User: A phenylalanine sits amid the strands that form this site on TabA, a toxin-antitoxin biofilm protein from Eubacteriales. I have a 66-residue minibinder designed against it.

Target: MITGSVLQENDYGYLTDRLNQAVRYLEEHDLSALEDGTYVIDGEDIYMMLQSFRVEAPIDAAYETHRKYIDIQYVLEGELELLIGNHSRFIPAGEYNAEQDVQFYEPRENDAHVILQKGEMAILFPEDAHKMICFPKTGETVRIRKAVVKVRV

Starting binder: GSIYEFSEEEKEEYQEFLEEYGEYMGVDLDPGAEIANSLTILSSYSKDKEVREKASELLNKYLKNR

How do the two meet?

Reply: The target's Phe53 lies against Ile41 and Tyr45 from the binder's second helix. The binder's third helix meets the target loop carrying Glu99 and Gln100, while its N-terminus pairs with target Thr38. All structures here are computed, and each change in binding reflects how a model rates that variant's interface, not a measurement.

User: What happens if binder leucine 29 goes to proline and serine 44 to arginine?

Reply: This variant is predicted to bind much more tightly and becomes the current lead. In the second helix, Ser44 only grazes the target, whereas Arg44 forms a salt bridge with target Glu64, hydrogen bonds to Gln100 and lies against Val102 and Phe104. Pro29, in the binder's strand, makes little contact where leucine has no steady partner, but its neighbours Asp28 and Asp30 gain backbone hydrogen bonds to target Arg54 and Ser52. Either mutation, or both, could account for the gain.

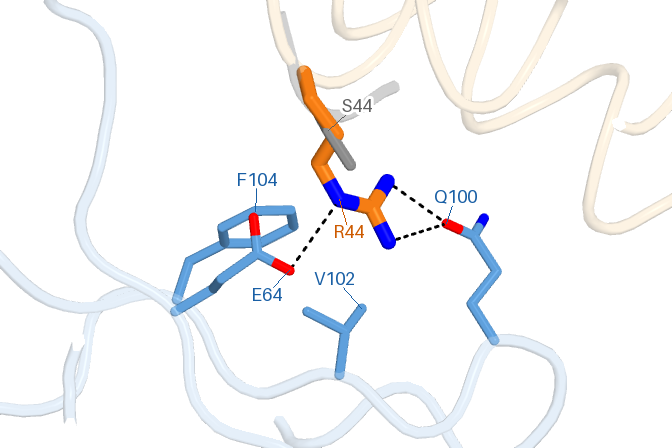
Serine 44 to arginine, with the old side chain in gray, the new one in orange, and target Glu64, Gln100, Val102 and Phe104 in blue. These views use one predicted model apiece and draw its polar contacts as dashes; the discussion ignores those that don't recur across predictions.

User: From there, what about arginine 44 to leucine?

Reply: Predicted binding is weaker, so arginine stays. Leucine still touches target Phe104 but gives up the salt bridge, the hydrogen bond and the contact with Val102. A hydrophobic side chain apparently replaces only part of what arginine offers this mixed surface.

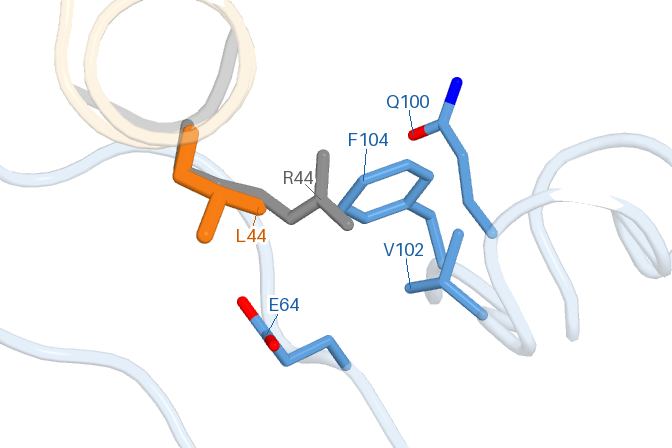
Arginine 44 to leucine, beside target Glu64, Gln100, Val102 and Phe104.

User: And aspartate 28 to tryptophan, with lysine 64 to alanine?

Reply: The pair is predicted to be neutral and is not kept. Trp28 preserves the backbone bond to target Arg54, trading the salt bridge for packing and a hydrogen bond with Glu56. In the third helix, Ala64 loses most of lysine's contact with target Glu99. The effects may cancel, or both may be small.

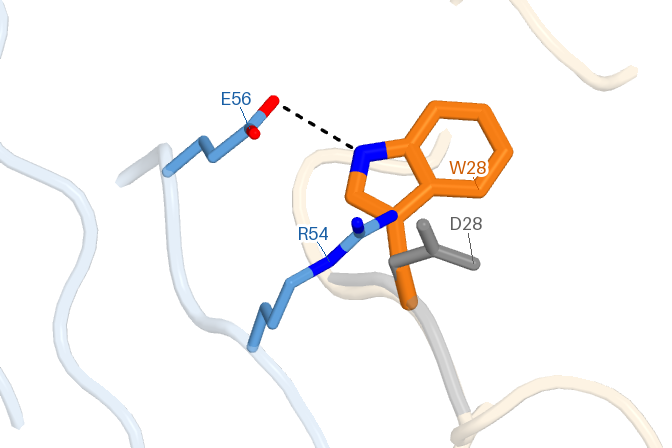
Aspartate 28 to tryptophan, near target Arg54 and Glu56.

User: How do glycine 1 to threonine and glycine 26 to tryptophan fare together?

Reply: The variant is predicted to bind more weakly than the current lead. Binder position 1 only brushes the target either way. Gly26, in the loop just before the binder's strand, makes backbone hydrogen bonds to target Glu56 and Ala57; tryptophan loses both and simply rests on Ala57. Binder Asp30 also loses its backbone bond to target Ser52 and its salt bridge to Arg143. Disturbed strand pairing is a plausible cause, though the two mutations are not separated.

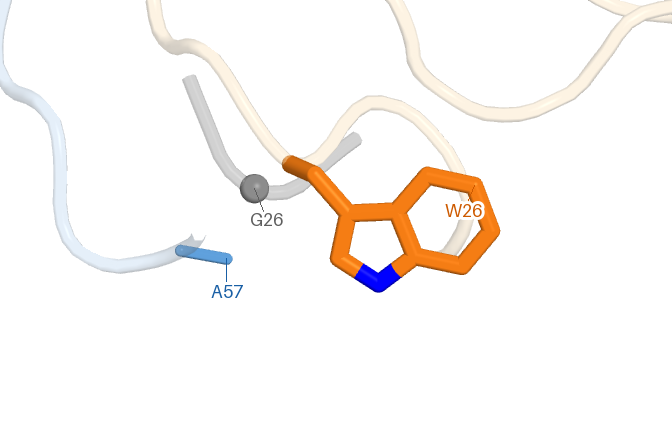
Glycine 26 to tryptophan, next to target Ala57.

User: What about glycine 26 to arginine alone?

Reply: It is predicted to be deleterious, and glycine remains. Arg26 contacts target Ala57 but loses the backbone bond to it, keeping the one to Glu56. This loop may need a backbone shape that glycine adopts more easily than other residues.

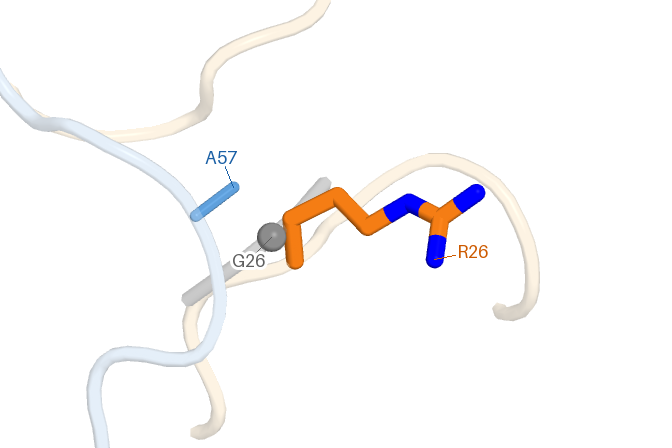
Glycine 26 to arginine, next to target Ala57.

User: In the second helix, what does tyrosine 45 to aspartate do?

Reply: Predicted binding is far weaker, so the current lead stands. Tyr45 nestles against target Phe53, Ile59 and Met132 and hydrogen bonds to Lys146. With aspartate, the binder cannot be placed reliably, so its new contacts are unknown. A short, charged side chain is probably a poor substitute for a ring covering a hydrophobic patch.

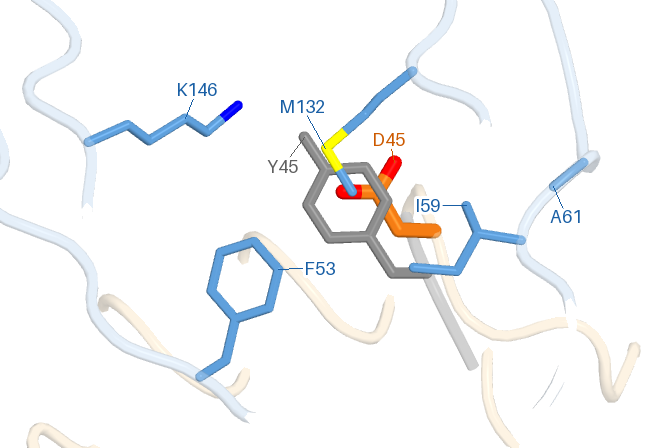
Tyrosine 45 to aspartate, laid onto the earlier design's pose, with target Phe53, Ile59, Ala61, Met132 and Lys146.

User: And leucine 63 to methionine, in the third helix?

Reply: Predicted binding is about the same, and leucine is retained. Leu63 lies against target Glu99 and Gln100, while methionine only skims Glu99. That packing seems to contribute little.

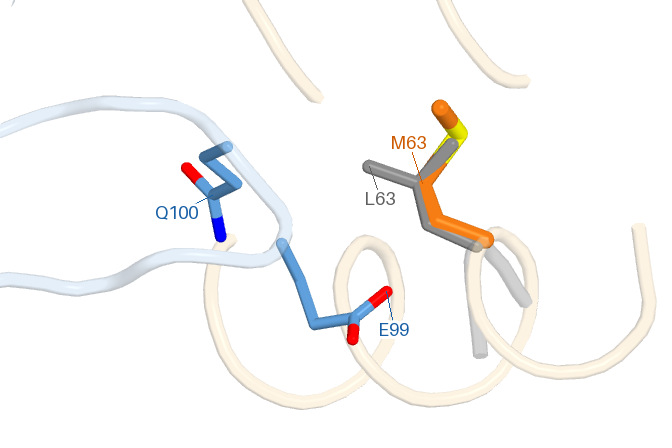
Leucine 63 to methionine, near target Glu99 and Gln100.

User: Back in the strand, what about aspartate 28 to valine?

Reply: This mutation is predicted to be beneficial and joins the current lead. Valine keeps the backbone bond and packing with target Arg54 while losing the salt bridge, so the contacts alone do not explain the gain. Valine's branched side chain favors strand conformations more than aspartate does, which may steady the pairing.

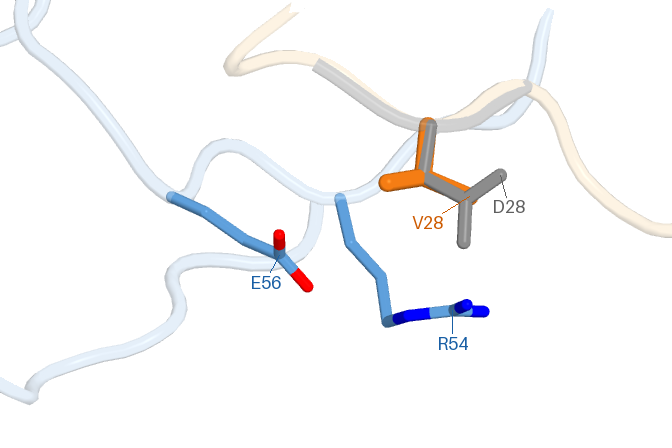
Aspartate 28 to valine, near target Arg54 and Glu56.

User: In the loop after the strand, what if aspartate 30 goes to glutamine and glutamate 34 to threonine?

Reply: That variant is predicted to bind more weakly and is set aside. Gln30 keeps the contacts with target Ser52, removes a negative charge near Asp36, and replaces the salt bridge to Arg143 with a hydrogen bond. Glu34 lightly touches target Gly37 and Thr38, and Thr34 only Gly37. Binder Asn37 also loses its hydrogen bond to target Gln51. This pair alone cannot show which mutation is responsible.

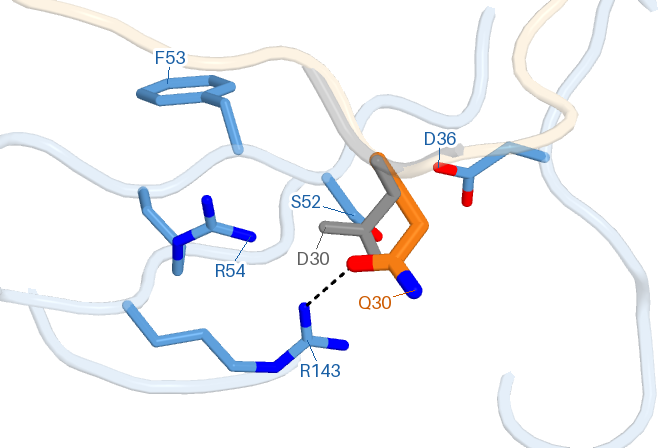
Aspartate 30 to glutamine in the Thr34 variant, with target Asp36, Ser52, Phe53, Arg54 and Arg143.

User: And aspartate 30 to glutamine with glutamate 34 to aspartate?

Reply: Predicted binding is stronger, and both mutations enter the current lead. Gln30 makes the same contacts as in the previous variant, but Asp34 hydrogen bonds to both the backbone and side chain of target Thr38. The two variants differ only at position 34, so aspartate is favored over threonine there. The contribution of Gln30 itself remains uncertain.

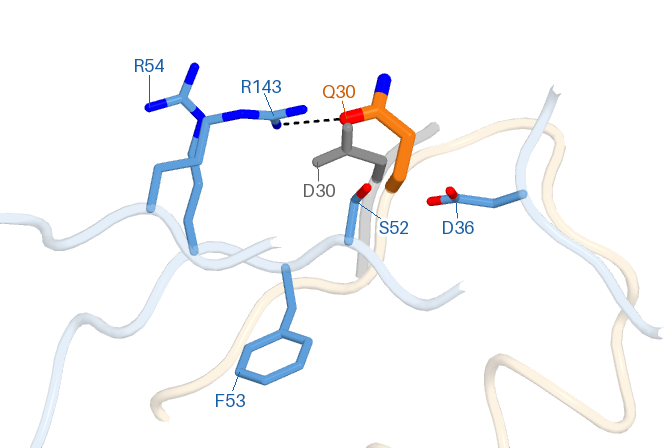
Aspartate 30 to glutamine in the Asp34 variant, with target Asp36, Ser52, Phe53, Arg54 and Arg143.

User: What does glycine 26 to methionine do?

Reply: It is predicted to be strongly deleterious, so glycine stays. Met26 retains the backbone bonds to target Glu56 and Ala57 and leans on Ala57, while binder Lys47 loses its own contact with that alanine. Such a small exchange hardly explains so large a drop. Together with the tryptophan and arginine variants, it suggests that a large side chain strains or crowds this loop even when the bonds survive.

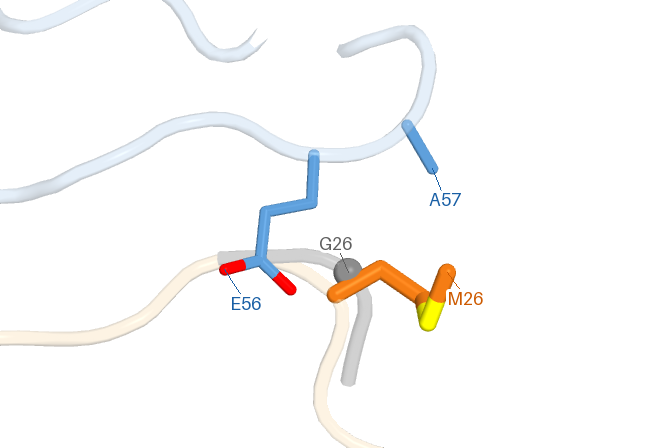
Glycine 26 to methionine, beside target Glu56 and Ala57.

User: How about proline 29 to aspartate?

Reply: The variant is predicted to bind more weakly, and proline is kept. Pro29 hardly meets the target, whereas Asp29 gains a backbone bond to target Ser52 and salt bridges to Arg54 and Arg143. Elsewhere, however, binder Ile3 loses its backbone bond to target Thr38, binder Tyr4 its packing there, and binder Gly26 its bond to target Ala57. Proline may hold the strand in a shape that suits the wider interface.

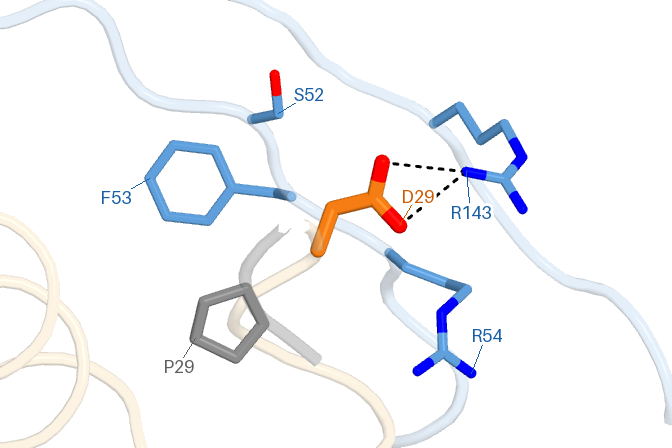
Proline 29 to aspartate, with target Ser52, Phe53, Arg54 and Arg143.

User: What about isoleucine 41 to valine together with arginine 44 to leucine?

Reply: Predicted binding is weaker, and neither is carried forward. Val41 touches target Gln51 and Phe53 just as isoleucine does. Leu44 rests against target Glu64 and Phe104 but lacks arginine's polar bonds. Leucine alone is predicted to be deleterious in an earlier variant, so it may explain this result, leaving valine's effect unresolved.

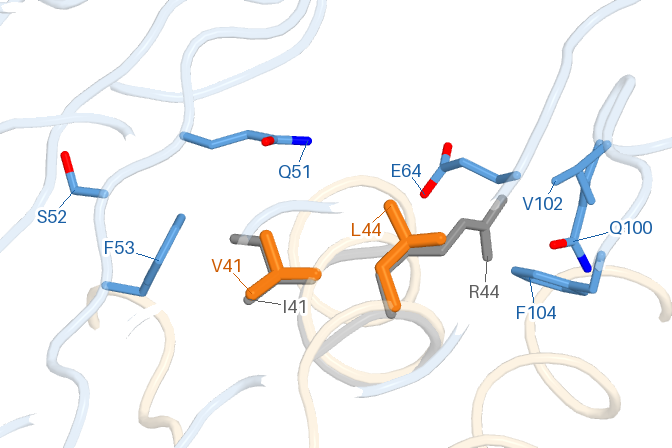
Arginine 44 to leucine and isoleucine 41 to valine, with target Gln51, Phe53, Glu64, Gln100 and Phe104.

User: And valine 27 to tyrosine with arginine 44 to valine?

Reply: This variant is predicted to bind far more weakly than the current lead. In the strand, Val27 sits against target Phe53, while tyrosine loses that contact and only grazes Ser52. Of arginine's partners, Val44 keeps just target Phe104. The backbone bonds from binder Ile3 to target Thr38 and from binder Gly26 to target Glu56 also disappear. Several regions change at once, so the loss cannot be assigned to one mutation.

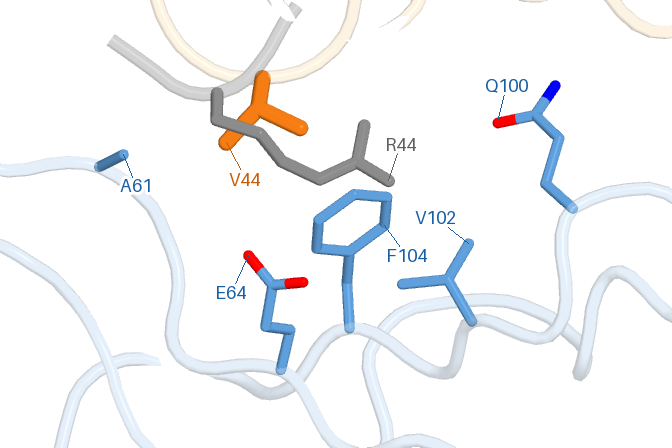
Arginine 44 to valine, near target Ala61, Glu64, Gln100, Val102 and Phe104.

User: In the third helix, what about tyrosine 62 to isoleucine?

Reply: It is predicted to be beneficial, and Ile62 becomes part of the current lead. Neither residue makes lasting contact with the target, so the interface offers no direct explanation. An effect on the binder's own packing is possible.

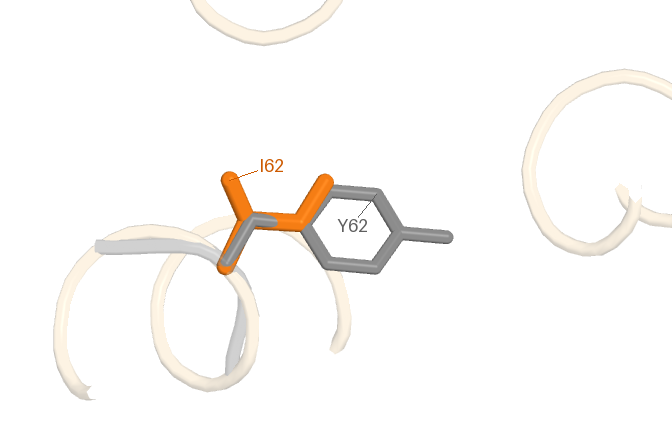
Tyrosine 62 to isoleucine, with no target residue close enough to be drawn.

User: What happens with asparagine 37 to leucine, in the second helix?

Reply: Predicted binding is weaker, so asparagine stays. Asn37 hydrogen bonds to target Gln51 and the backbone of Leu50. Leucine touches target Gly37, Met49 and Gln51, but its side chain cannot make those bonds. Binder Asp34 also loses its bond to the backbone of target Thr38. The added packing apparently fails to compensate.

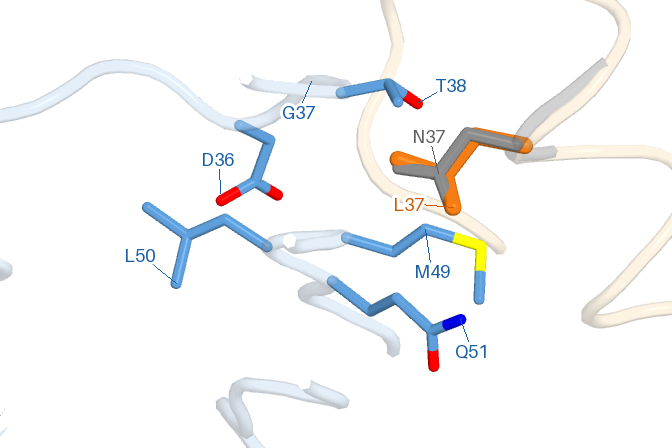
Asparagine 37 to leucine, with target Gly37, Thr38, Met49, Leu50 and Gln51.

User: How do tyrosine 4 to phenylalanine and arginine 44 to glutamate fare?

Reply: Together they are predicted to be neutral, and the current lead is unchanged. Glu44 loses arginine's contacts and puts a negative charge near target Glu64. Meanwhile Phe4, in the N-terminal loop, settles more fully on target Thr38 than tyrosine does, and binder Val28 gains contact with target Glu56. Those gains might offset a loss, but the contacts do not clearly explain the result. It cautions against calling Arg44 indispensable.

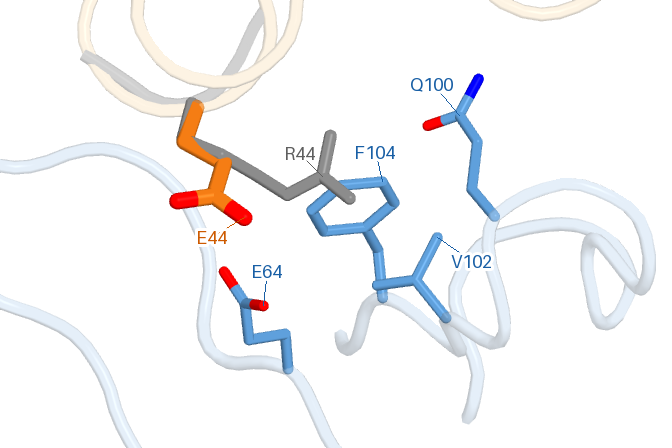
Arginine 44 to glutamate, beside target Glu64, Gln100, Val102 and Phe104.

User: What if aspartate 34 goes back to glutamate?

Reply: The variant is predicted to bind more weakly, so aspartate remains. Both residues touch target Gly37 and hydrogen bond to the backbone and side chain of Thr38, so no lost bond accounts for it. The shorter aspartate may make those bonds with better geometry or less loss of flexibility.

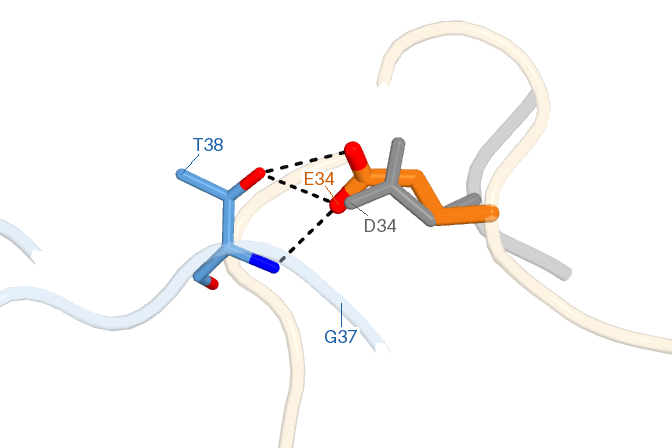
Aspartate 34 to glutamate, next to target Gly37 and Thr38.

User: And leucine 63 to proline?

Reply: That mutation is predicted to be deleterious and is not kept. Proline loses leucine's contacts with target Glu99 and Gln100. Since methionine gives up most of those with no predicted cost, distortion of the third helix is the likelier cause: proline lacks the backbone hydrogen that helical bonding needs.

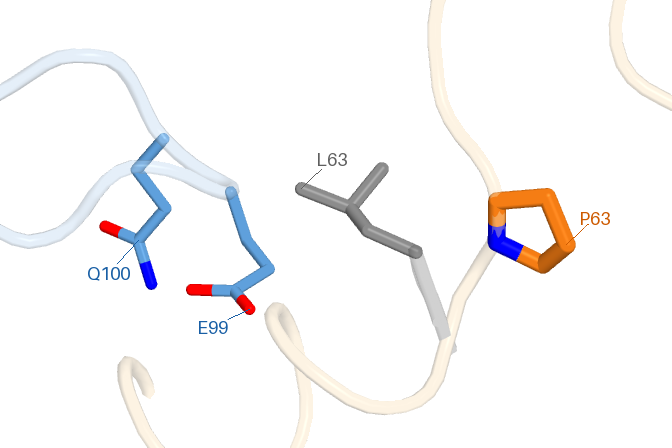
Leucine 63 to proline, near target Glu99 and Gln100.

User: Which design comes out best overall?

Reply: The current lead, which is predicted to bind far more tightly than the start. It carries aspartate 28 to valine, leucine 29 to proline, aspartate 30 to glutamine, glutamate 34 to aspartate, serine 44 to arginine and tyrosine 62 to isoleucine, and its interface is modelled with confidence.

Final binder: GSIYEFSEEEKEEYQEFLEEYGEYMGVVPQPGADIANSLTILSRYSKDKEVREKASELLNKILKNR

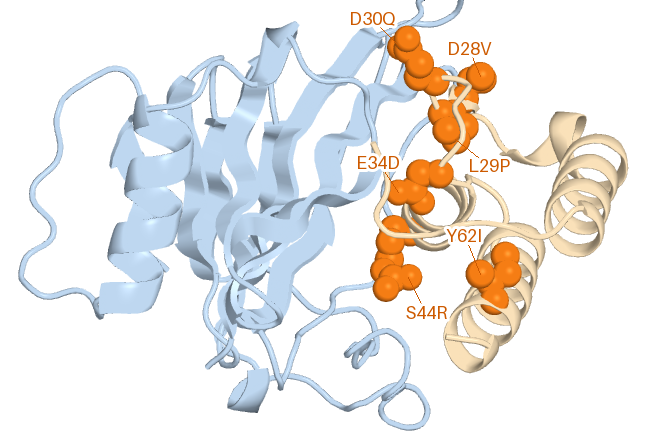
The whole final complex, with the target in pale blue, the binder in pale orange, and side chains that differ from the start as orange spheres.

User: So what does this target want from a binder?

Reply: The predictions favor a short strand whose backbone, with its flanking loops, pairs along target Ser52 to Ala57, using glycine at binder position 26, valine at 28 and proline at 29. They also favor hydrophobic cover for target Phe53, supplied by binder Val27, Ile41 and Tyr45, with the tyrosine reaching target Ile59, Met132 and Lys146 as well.

Around that core, the preferred binder residues are polar: a short aspartate at 34 for target Thr38, and asparagine at 37 for target Leu50 and Gln51. Arginine at 44 spans target Glu64 and Phe104 and is favored over leucine, although glutamate is tolerated alongside binder Phe4. Away from the interface, isoleucine is preferred to tyrosine at 62.

The predictions argue against large side chains at binder position 26, aspartate at 29 or 45, leucine at 37 or 44, and proline at 63. Along the strand, they favor residues that appear to preserve the backbone's fit over those that merely add salt bridges.